Researcher: The target is a bacterial heme-binding protein, and the binder is a small designed protein.
Target sequence: MAITLEEAKLILDGAIAQAEELNIKVSAAVVDGGGRLIAMNKMDGAIWASGYGCIGKAVGSSAFGRPSGEMQERADQPTPRGVAAASGGEMILGQGAVPIIRNGVVEGACGVGGGTSQQDEDCAKAGVAKL
Starting binder sequence: GREERLEEAFREALRSGDVDAVEAVVLEAKEHGLLVEVAALLGEEPVSFLSLNKVYNIVVKDPEAFEHLKARAREVAAAHPRDPDAESFREQLR

This is the structural model for those sequences.
């Protein structure tokens, strides 16, 4: 069953709540299983680039079905690099996104930008845990 | 030793704009109790909003290091008033 807008909002609220606990300002995005944006929030005070970062990382995580931090270690290998390039530059293979998996199916991903790499991933995990 | 190497690495990361290097150096400084020393260097180097944001995320809960961050961020925001991140940082520092 595809991720609904209401589910995406719950994920985004969870990611932002974690950022608030960390005293940081982030952008968070939820994409579907095809890597298309469902919803995103930019916190007041989050740097401008974080909006692009959260979406790109979510796309990468959705495409590979893995936390984007795991793909970061392989980003220069031929296949991950080639897939990112063939997608037209829409994915970012950097830490900060995690997939949304239900019943063994990658239904999308949540990505976060604006924190440290680990803070972004922690926020994404906290968001998905609300589902 | 370590302090001098971290300080030089931080200056180089700031000059190059390598935000991943900025994050890595500041995290190592935190691990070894050198956040204040590293944060003080923000006033001595050209620094981008992206680099300031990486430092912010690590020093925000260290009061003395955070004062160095706040002072430098205000200078950079005042020098670049049309940059959208000048407003982002004014909000972060409220």
């Amino acid at each position: 069953m595809a991720i609904t807008l209401e589910e995406a909002k719950l994920i985004l609220d969870g990611a932002i709540a974690q950022a608030e606990e960390l005293n940081i300002k982030v952008s968070a995005a939820v994409v579907d299983g095809g890597g298309r944006l469902i919803a995103m929030n930019k916190m007041d005070g989050a740097i401008w680039a974080s909006g692009y970062g959260c979406i790109g990382k979510a796309v990468g995580s959705s495409a590979f079905g893995r936390p984007s931090g795991e793909m970061q270690e392989r980003a220069d290998q031929p296949t991950p690099r080639g897939v990112a390039a063939a997608s037209g530059g829409e994915m970012i293979l950097g830490q900060g996104a995690v997939p949304i998996i239900r019943n063994g199916v990658v239904e999308g991903a949540c990505g976060v930008g604006g924190g440290t790499s680990q803070q972004d991933e922690d926020c994404a995990k906290a968001g998905v845990a609300k589902l | 030793g370590r302090e001098e190497r971290l300080e030089e690495a931080f200056r180089e990361a700031l000059r190059s704009g390598d935000v991943d290097a900025v994050e890595a150096v500041v995290l190592e400084a935190k691990e070894h109790g050198l956040l204040v020393e590293v944060a003080a260097l923000l006033g001595e180097e050209p620094v981008s909003f992206l680099s300031l944001n990486k430092v912010y995320n690590i020093v925000v809960k260290d009061p003395e290091a955070f004062e160095h961050l706040k002072a430098r961020a205000r200078e950079v925001a005042a020098a670049h008033p049309r940059d959208p991140d000048a407003e982002s940082f004014r909000e972060q520092l409220r």
The structures, and every change in binding discussed here, are a computational model's predictions; none of it has been observed in an experiment. The starting design is the first parent. The first edit is A71R, on binder helix 5. Ala71 has no steady contact with the target. Does a long, charged side chain change anything there?

Modeller: There is no real change in predicted binding, so the parent stays as it is. Arg71 finds no steady target contact either. The likely reason is position: a side chain that doesn't reach the target has little direct say in binding.

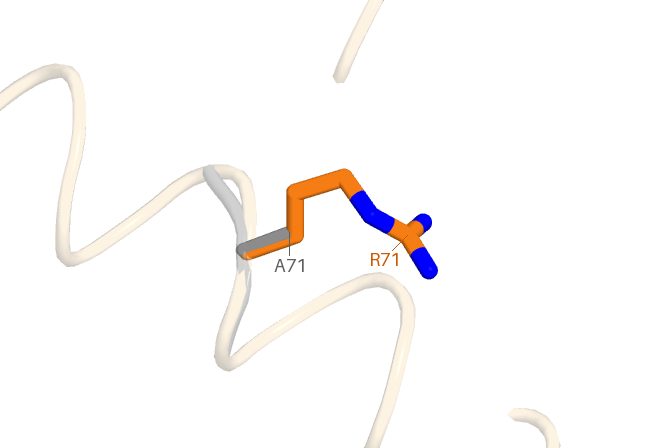
A71R on the binder, with the old side chain in gray and the new one in orange; no target residue is close enough to be drawn. Dashes in these pictures mark polar contacts in a single prediction; a bond that most other predictions lack is treated as absent in the text.

Researcher: Next is S88F, on binder helix 6. Ser88 lies against target Gly45, and its side chain hydrogen-bonds to the backbone of target Ala46. What happens when a large aromatic ring replaces it?

Modeller: A large predicted loss, so the parent keeps Ser88. Phe88 still touches Gly45, but the hydrogen bond to Ala46 is gone, and binder Glu91 no longer sits against target Asp44. Phe is bulky and its side chain can't hydrogen-bond, which probably costs more than the extra greasy surface returns.

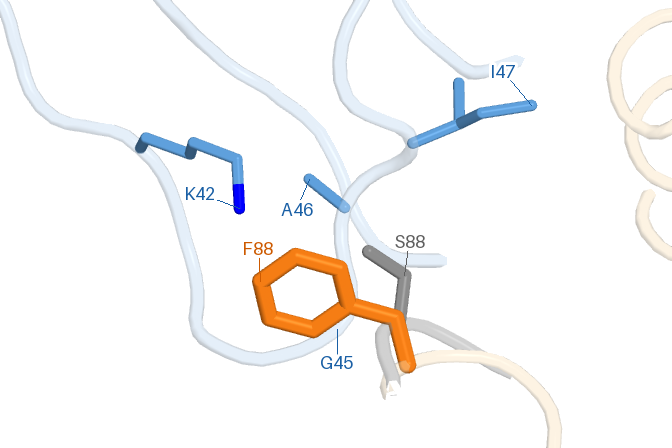
S88F on the binder, with target residues Lys42, Gly45, Ala46 and Ile47.

Researcher: Now V60R, on binder helix 4. Val60 touches target Asn23. Could Arg do more with that polar neighbour?

Modeller: The modelled interaction gets weaker, and the edit is dropped. Arg60 still touches Asn23, and binder Glu23 gains contact with target Ser117. Against that, binder Asn57 loses its touch on target Ile24 and its backbone hydrogen bond to target Gln119, while binder Lys61 loses its hydrogen bond to the backbone of target Glu21. A long, charged side chain seems a poor swap for a compact, nonpolar one here.

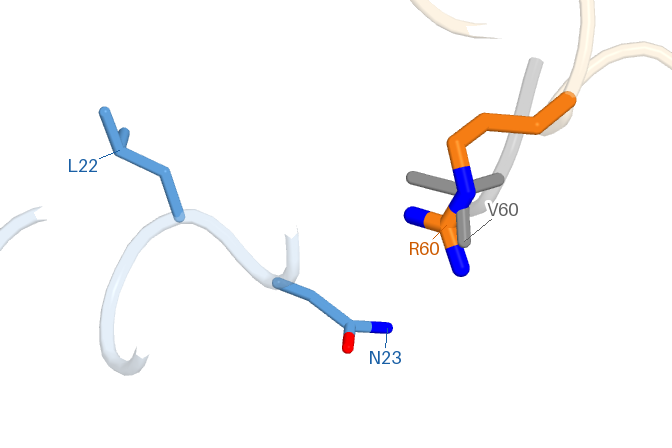
V60R on the binder, with target residues Leu22 and Asn23.

Researcher: Then Q92R, on binder helix 6. Gln92 rests against target Lys25 and Gly45, and its side chain hydrogen-bonds to the Gly45 backbone. Arg brings a positive charge close to a target lysine.

Modeller: Even so, there is a clear predicted gain, and the design with Arg92 becomes the parent. The listed contacts are the same as before: Lys25, Gly45 and the hydrogen bond to the Gly45 backbone. They don't explain the gain, so the cause stays open.

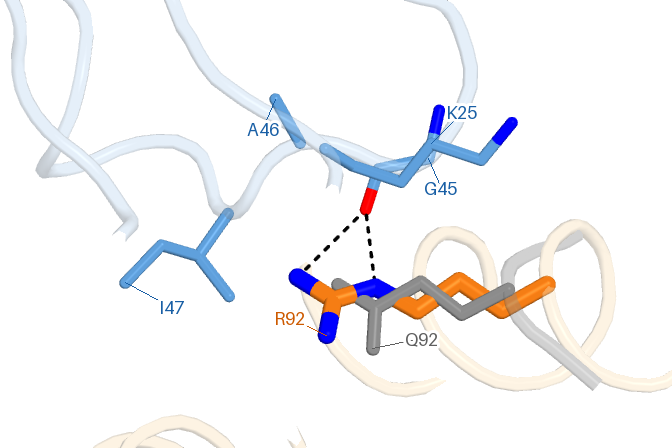
Q92R on the binder, with target residues Lys25, Gly45, Ala46 and Ile47.

Researcher: Back to position 60 with V60W, now in the Arg92 parent. Val60 still touches target Asn23. Does a big, uncharged side chain fare differently from Arg?

Modeller: It also brings a predicted loss, and Val60 stays. Trp60 keeps the Asn23 contact, and binder Glu23 again gains contact with target Ser117. But binder Lys61 loses both its hydrogen bond to the Glu21 backbone and its contact with target Leu22, and binder Ser88 loses its hydrogen bond to Ala46. Trp has no charge to blame, so its size is the likelier problem.

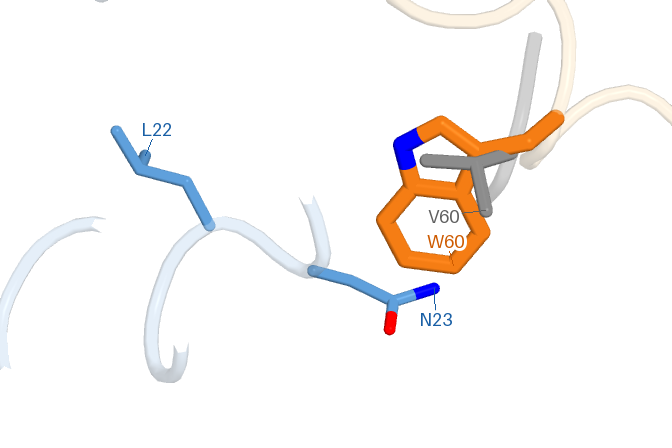
V60W on the binder, with target residues Leu22 and Asn23.

Researcher: The next candidate is D85N, on binder helix 6. Asp85 touches target Ile47 and Trp48, and its side chain hydrogen-bonds to the Trp48 backbone. Is the negative charge needed?

Modeller: Apparently not: predicted binding holds about level, and the parent is unchanged. Asn85 still touches Ile47 and keeps the hydrogen bond to the Trp48 backbone, though the contact with Trp48's side of the surface is no longer listed. Asn is close to Asp in size and still polar, which probably explains the small effect.

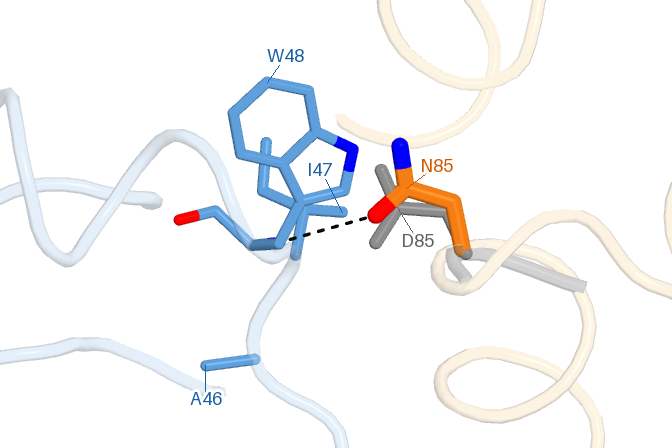
D85N on the binder, with target residues Ala46, Ile47 and Trp48.

Researcher: Here three edits come together: E23Y/D85W/E91R. Glu23, on helix 2, touches target Thr116 and hydrogen-bonds to the Ser117 backbone. Asp85 has the contacts just described. Glu91, on helix 6, lies against target Asp44 and Gly45, with its negative charge close to that of Asp44. Arg91 would reverse that charge.

Modeller: The candidate shows a large predicted loss and is set aside. The model doesn't settle on a reliable way for it to dock, so no new contacts can be read. Two of the edits put large aromatic rings where hydrogen-bonding side chains were, which may be the trouble, but the three can't be separated. In particular, this is no fair test of Arg91.

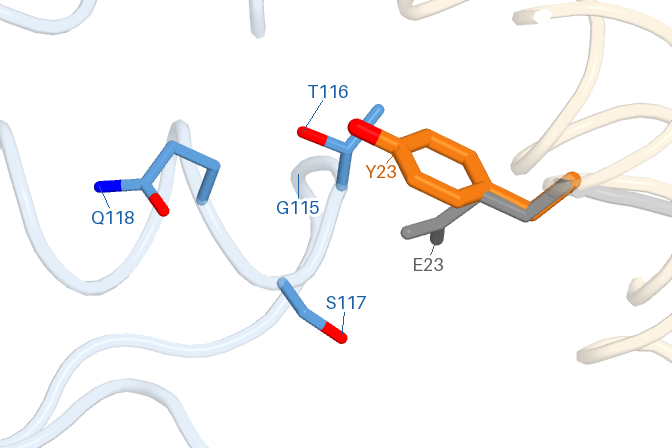
E23Y on the binder, laid onto the earlier design's pose, with target residues Gly115, Thr116, Ser117 and Gln118.

Researcher: A quieter one: G43A, on binder helix 3. Gly43 has no steady contact with the target.

Modeller: The prediction barely moves, and Gly43 stays in the parent. Ala43 has no steady target contact either. One added methyl group away from the interface would be expected to matter little to binding.

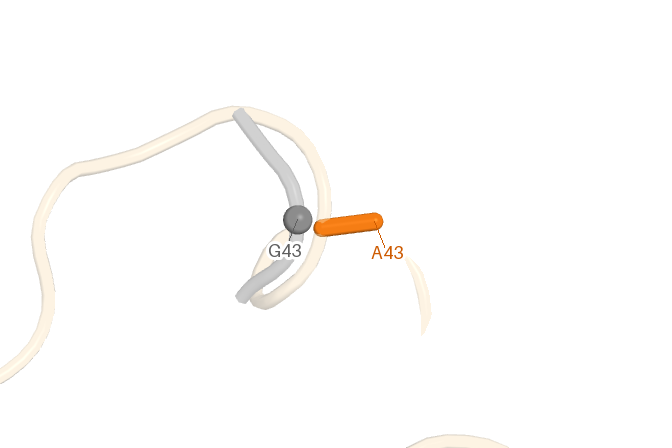
G43A on the binder; no target residue is close enough to be drawn.

Researcher: N53H is next, on binder helix 4. Asn53 touches target Ile47, and its side chain hydrogen-bonds to the Gly114 backbone. His can hydrogen-bond too, so is it a fair substitute?

Modeller: Not in the model, which gives a large predicted loss; the parent keeps Asn53. Yet His53 holds the hydrogen bond to Gly114 and touches both Ile47 and Gly114. The losses are around it: binder Glu23 loses its hydrogen bond to the Ser117 backbone, binder Lys54 loses the one to the Gly115 backbone, and binder Pro84 comes away from target Trp48. His is larger than Asn, so it may be crowding its surroundings.

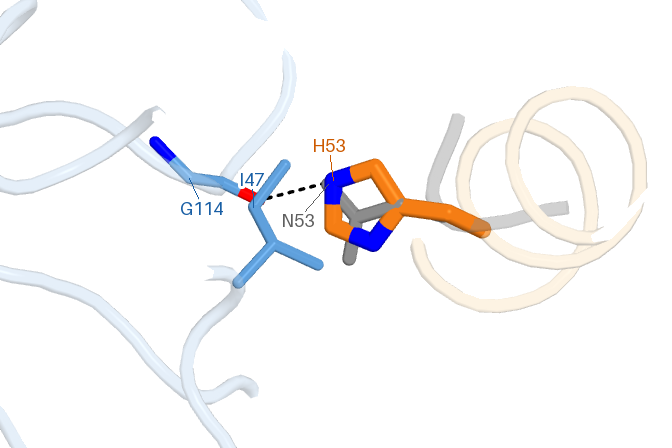
N53H on the binder, with target residues Ile47 and Gly114.

Researcher: Position 88 again, with S88Y. Ser88 touches target Gly45 and hydrogen-bonds to the Ala46 backbone. Unlike Phe, Tyr carries a hydroxyl. Does that rescue an aromatic ring?

Modeller: No, the modelled interaction gets much weaker, and Ser88 remains. Tyr88 touches target Lys42 and Gly45, but the hydrogen bond to Ala46 is missing, as it was with Phe. Since a hydroxyl doesn't help, the bulk of the ring is the probable fault.

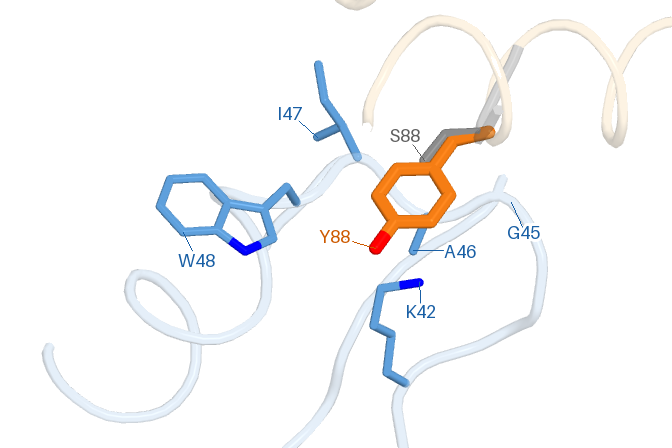
S88Y on the binder, with target residues Lys42, Gly45, Ala46, Ile47 and Trp48.

Researcher: Now R92N, which revisits the parent's Arg92. That side chain touches target Lys25 and Gly45 and hydrogen-bonds to the Gly45 backbone. Asn is shorter and uncharged.

Modeller: This costs a great deal in the prediction, so Arg92 stays. Asn92 keeps Gly45, including the hydrogen bond to its backbone, but no longer touches Lys25. Its shorter reach is a plausible reason, since Gln, also uncharged but longer, does touch Lys25.

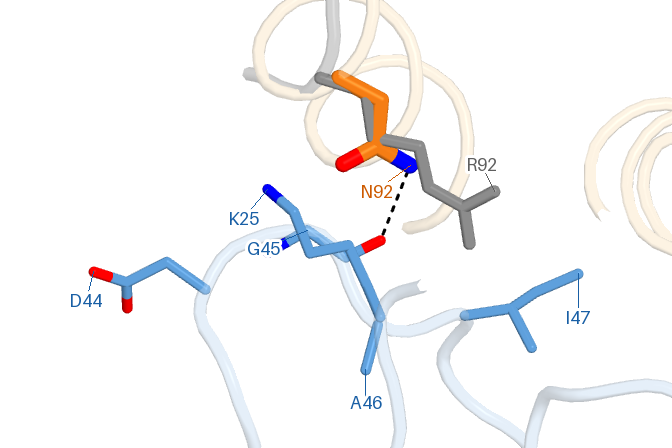
R92N on the binder, with target residues Lys25, Asp44, Gly45, Ala46 and Ile47.

Researcher: Another triple: N53W/I58K/K61I. Asn53 touches target Ile47 and hydrogen-bonds to the Gly114 backbone. Ile58, on helix 4, rests against target Thr116. Lys61, in a loop, touches target Leu22 and hydrogen-bonds to the Glu21 backbone.

Modeller: A large predicted loss, and none of the three is carried forward. Again the model gives no dependable docked arrangement, so the new side chains' contacts are unknown. Lys58 puts a charge where a greasy side chain was, and Ile61 can't make the hydrogen bond that Lys61 makes. Either could hurt, as could Trp53, and the candidate doesn't say which does.

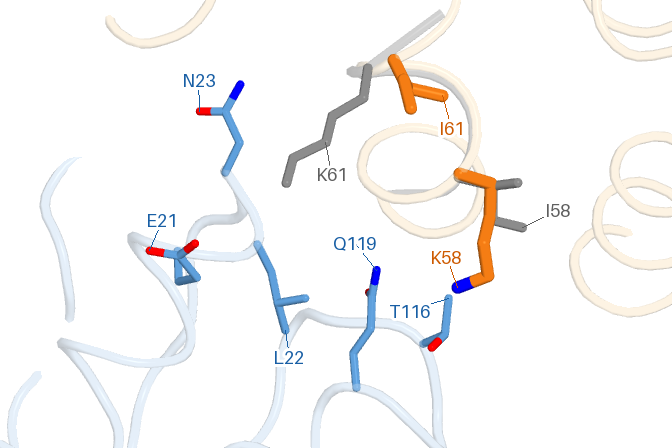
I58K and K61I on the binder, laid onto the earlier design's pose, with target residues Glu21, Leu22, Asn23, Thr116 and Gln119.

Researcher: K54M, on binder helix 4, gives up a hydrogen bond: Lys54's side chain makes one to the backbone of target Gly115. Met can't replace it.

Modeller: The modelled interaction nonetheless gets clearly stronger, and the design with Met54 is the new parent. Met54 rests against target Thr116, and binder Glu23 adds a hydrogen bond to target Ser117. An uncharged, flexible side chain may simply suit this spot better than a charged one that must shed water to bind.

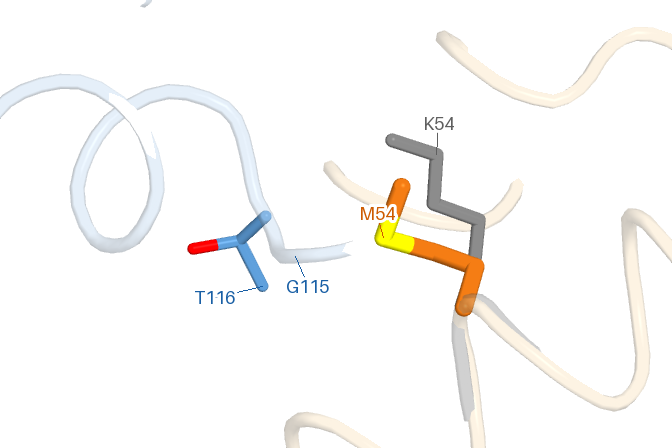
K54M on the binder, with target residues Gly115 and Thr116.

Researcher: Position 60 once more, with V60T. Val60 touches target Asn23. Thr is nearly the same size but polar, so it removes the question of bulk.

Modeller: It still gives a predicted loss, and Val60 holds its place. Thr60 makes a hydrogen bond to Asn23, but that doesn't make up the difference. Size can't be the reason this time; the likelier cost is swapping a nonpolar group for a polar one.

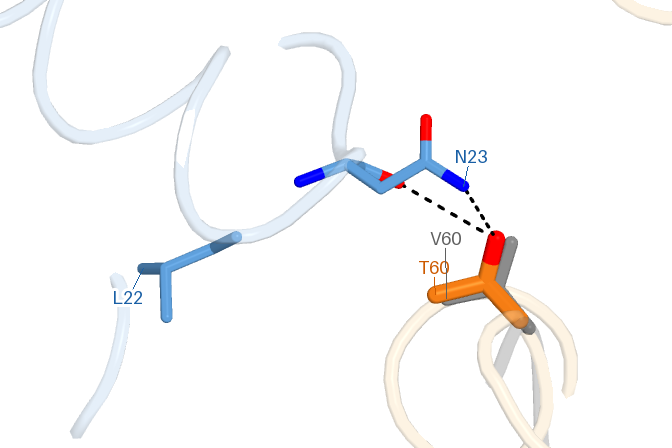
V60T on the binder, with target residues Leu22 and Asn23.

Researcher: Next, E23Y/N53M/N57R. Glu23 touches target Thr116 and hydrogen-bonds to Ser117, backbone included. Asn53 has its contacts with Ile47 and Gly114. Asn57, on helix 4, touches target Ile24 and Gly115, its side chain hydrogen-bonds to the Gly114 backbone, and its own backbone hydrogen-bonds to target Gln119.

Modeller: The predicted loss is large, and the parent is unchanged. No trustworthy docked pose comes out, so the new contacts can't be described. All three edits replace side chains that hydrogen-bond to the target, which may be why, though no single one can be blamed.

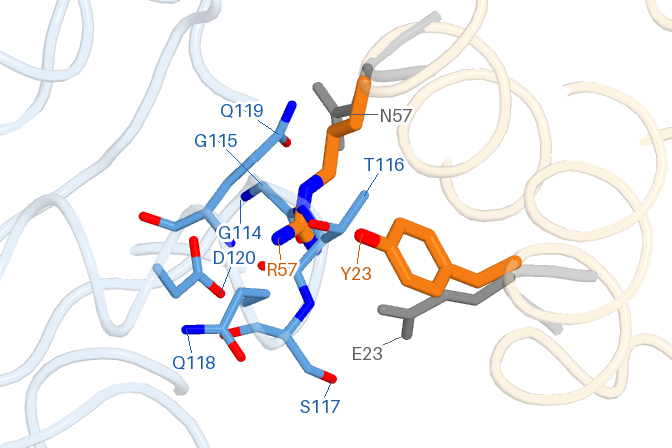
E23Y and N57R on the binder, laid onto the earlier design's pose, with target residues Gly114, Gly115, Thr116, Ser117, Gln118, Gln119 and Asp120.

Researcher: And R82E/D85N/E91V. Arg82, in a loop, has no steady target contact. Asp85 touches target Ile47 and hydrogen-bonds to the Trp48 backbone. Glu91 lies against target Asp44 and Gly45, with like charges close together.

Modeller: A clear predicted gain, and all three edits enter the parent. Glu82 still has no steady contact, Asn85 keeps both of Asp85's, and Val91 still touches Asp44 and Gly45. Losing the like charge beside Asp44 is a plausible contributor, but the edits aren't tested apart in this parent.

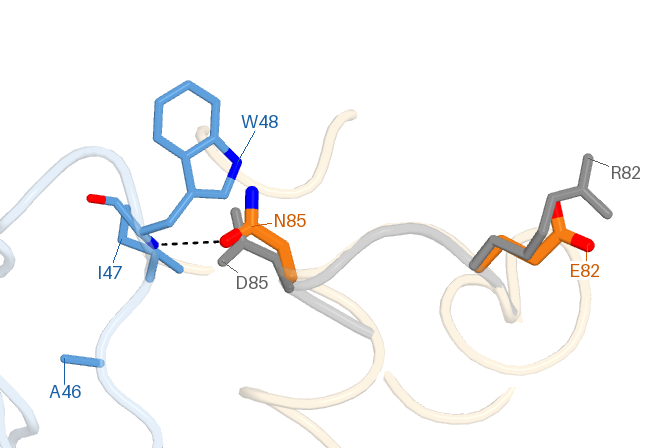
R82E and D85N on the binder, with target residues Ala46, Ile47 and Trp48.

Researcher: Which design stands as the overall best?

Modeller: That one. It carries Q92R, K54M, R82E, D85N and E91V, and its predicted binding is far stronger than the starting design's.
Final binder sequence: GREERLEEAFREALRSGDVDAVEAVVLEAKEHGLLVEVAALLGEEPVSFLSLNMVYNIVVKDPEAFEHLKARAREVAAAHPEDPNAESFRVRLR

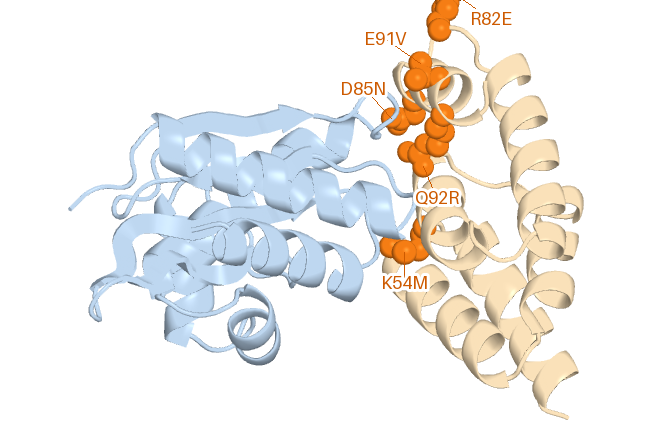
The whole final complex, with the target in pale blue, the binder in pale orange, and the side chains that differ from the start as orange spheres.

Researcher: So what does this target want from a binder?

Modeller: The predictions favor two binder helices that fit closely and hydrogen-bond to the target's exposed backbone. On helix 4, position 53 favors Asn, which reaches Gly114; His does much worse. Position 54 favors uncharged Met over Lys, and position 60 favors a side chain both compact and nonpolar: Val beats Arg, Trp and Thr. On helix 6, position 88 favors small, polar Ser beside Gly45 and Ala46, with aromatic rings to be avoided. Position 92 favors long Arg, ahead of Gln and well ahead of Asn. Position 85 accepts Asp or Asn about equally. Near the target's Asp44, it looks sensible to avoid negative charge at position 91, though Val is tested there only alongside other edits.

Glu23, Asn57, Ile58 and Lys61 also carry contacts, and are best kept for now: they change only in combinations that fail in the model, so their separate worth is unproven. Two broader lessons follow. Keeping a hydrogen bond isn't enough if the new side chain disturbs its neighbours, as His53 suggests, and losing one can be worthwhile, as Met54 suggests.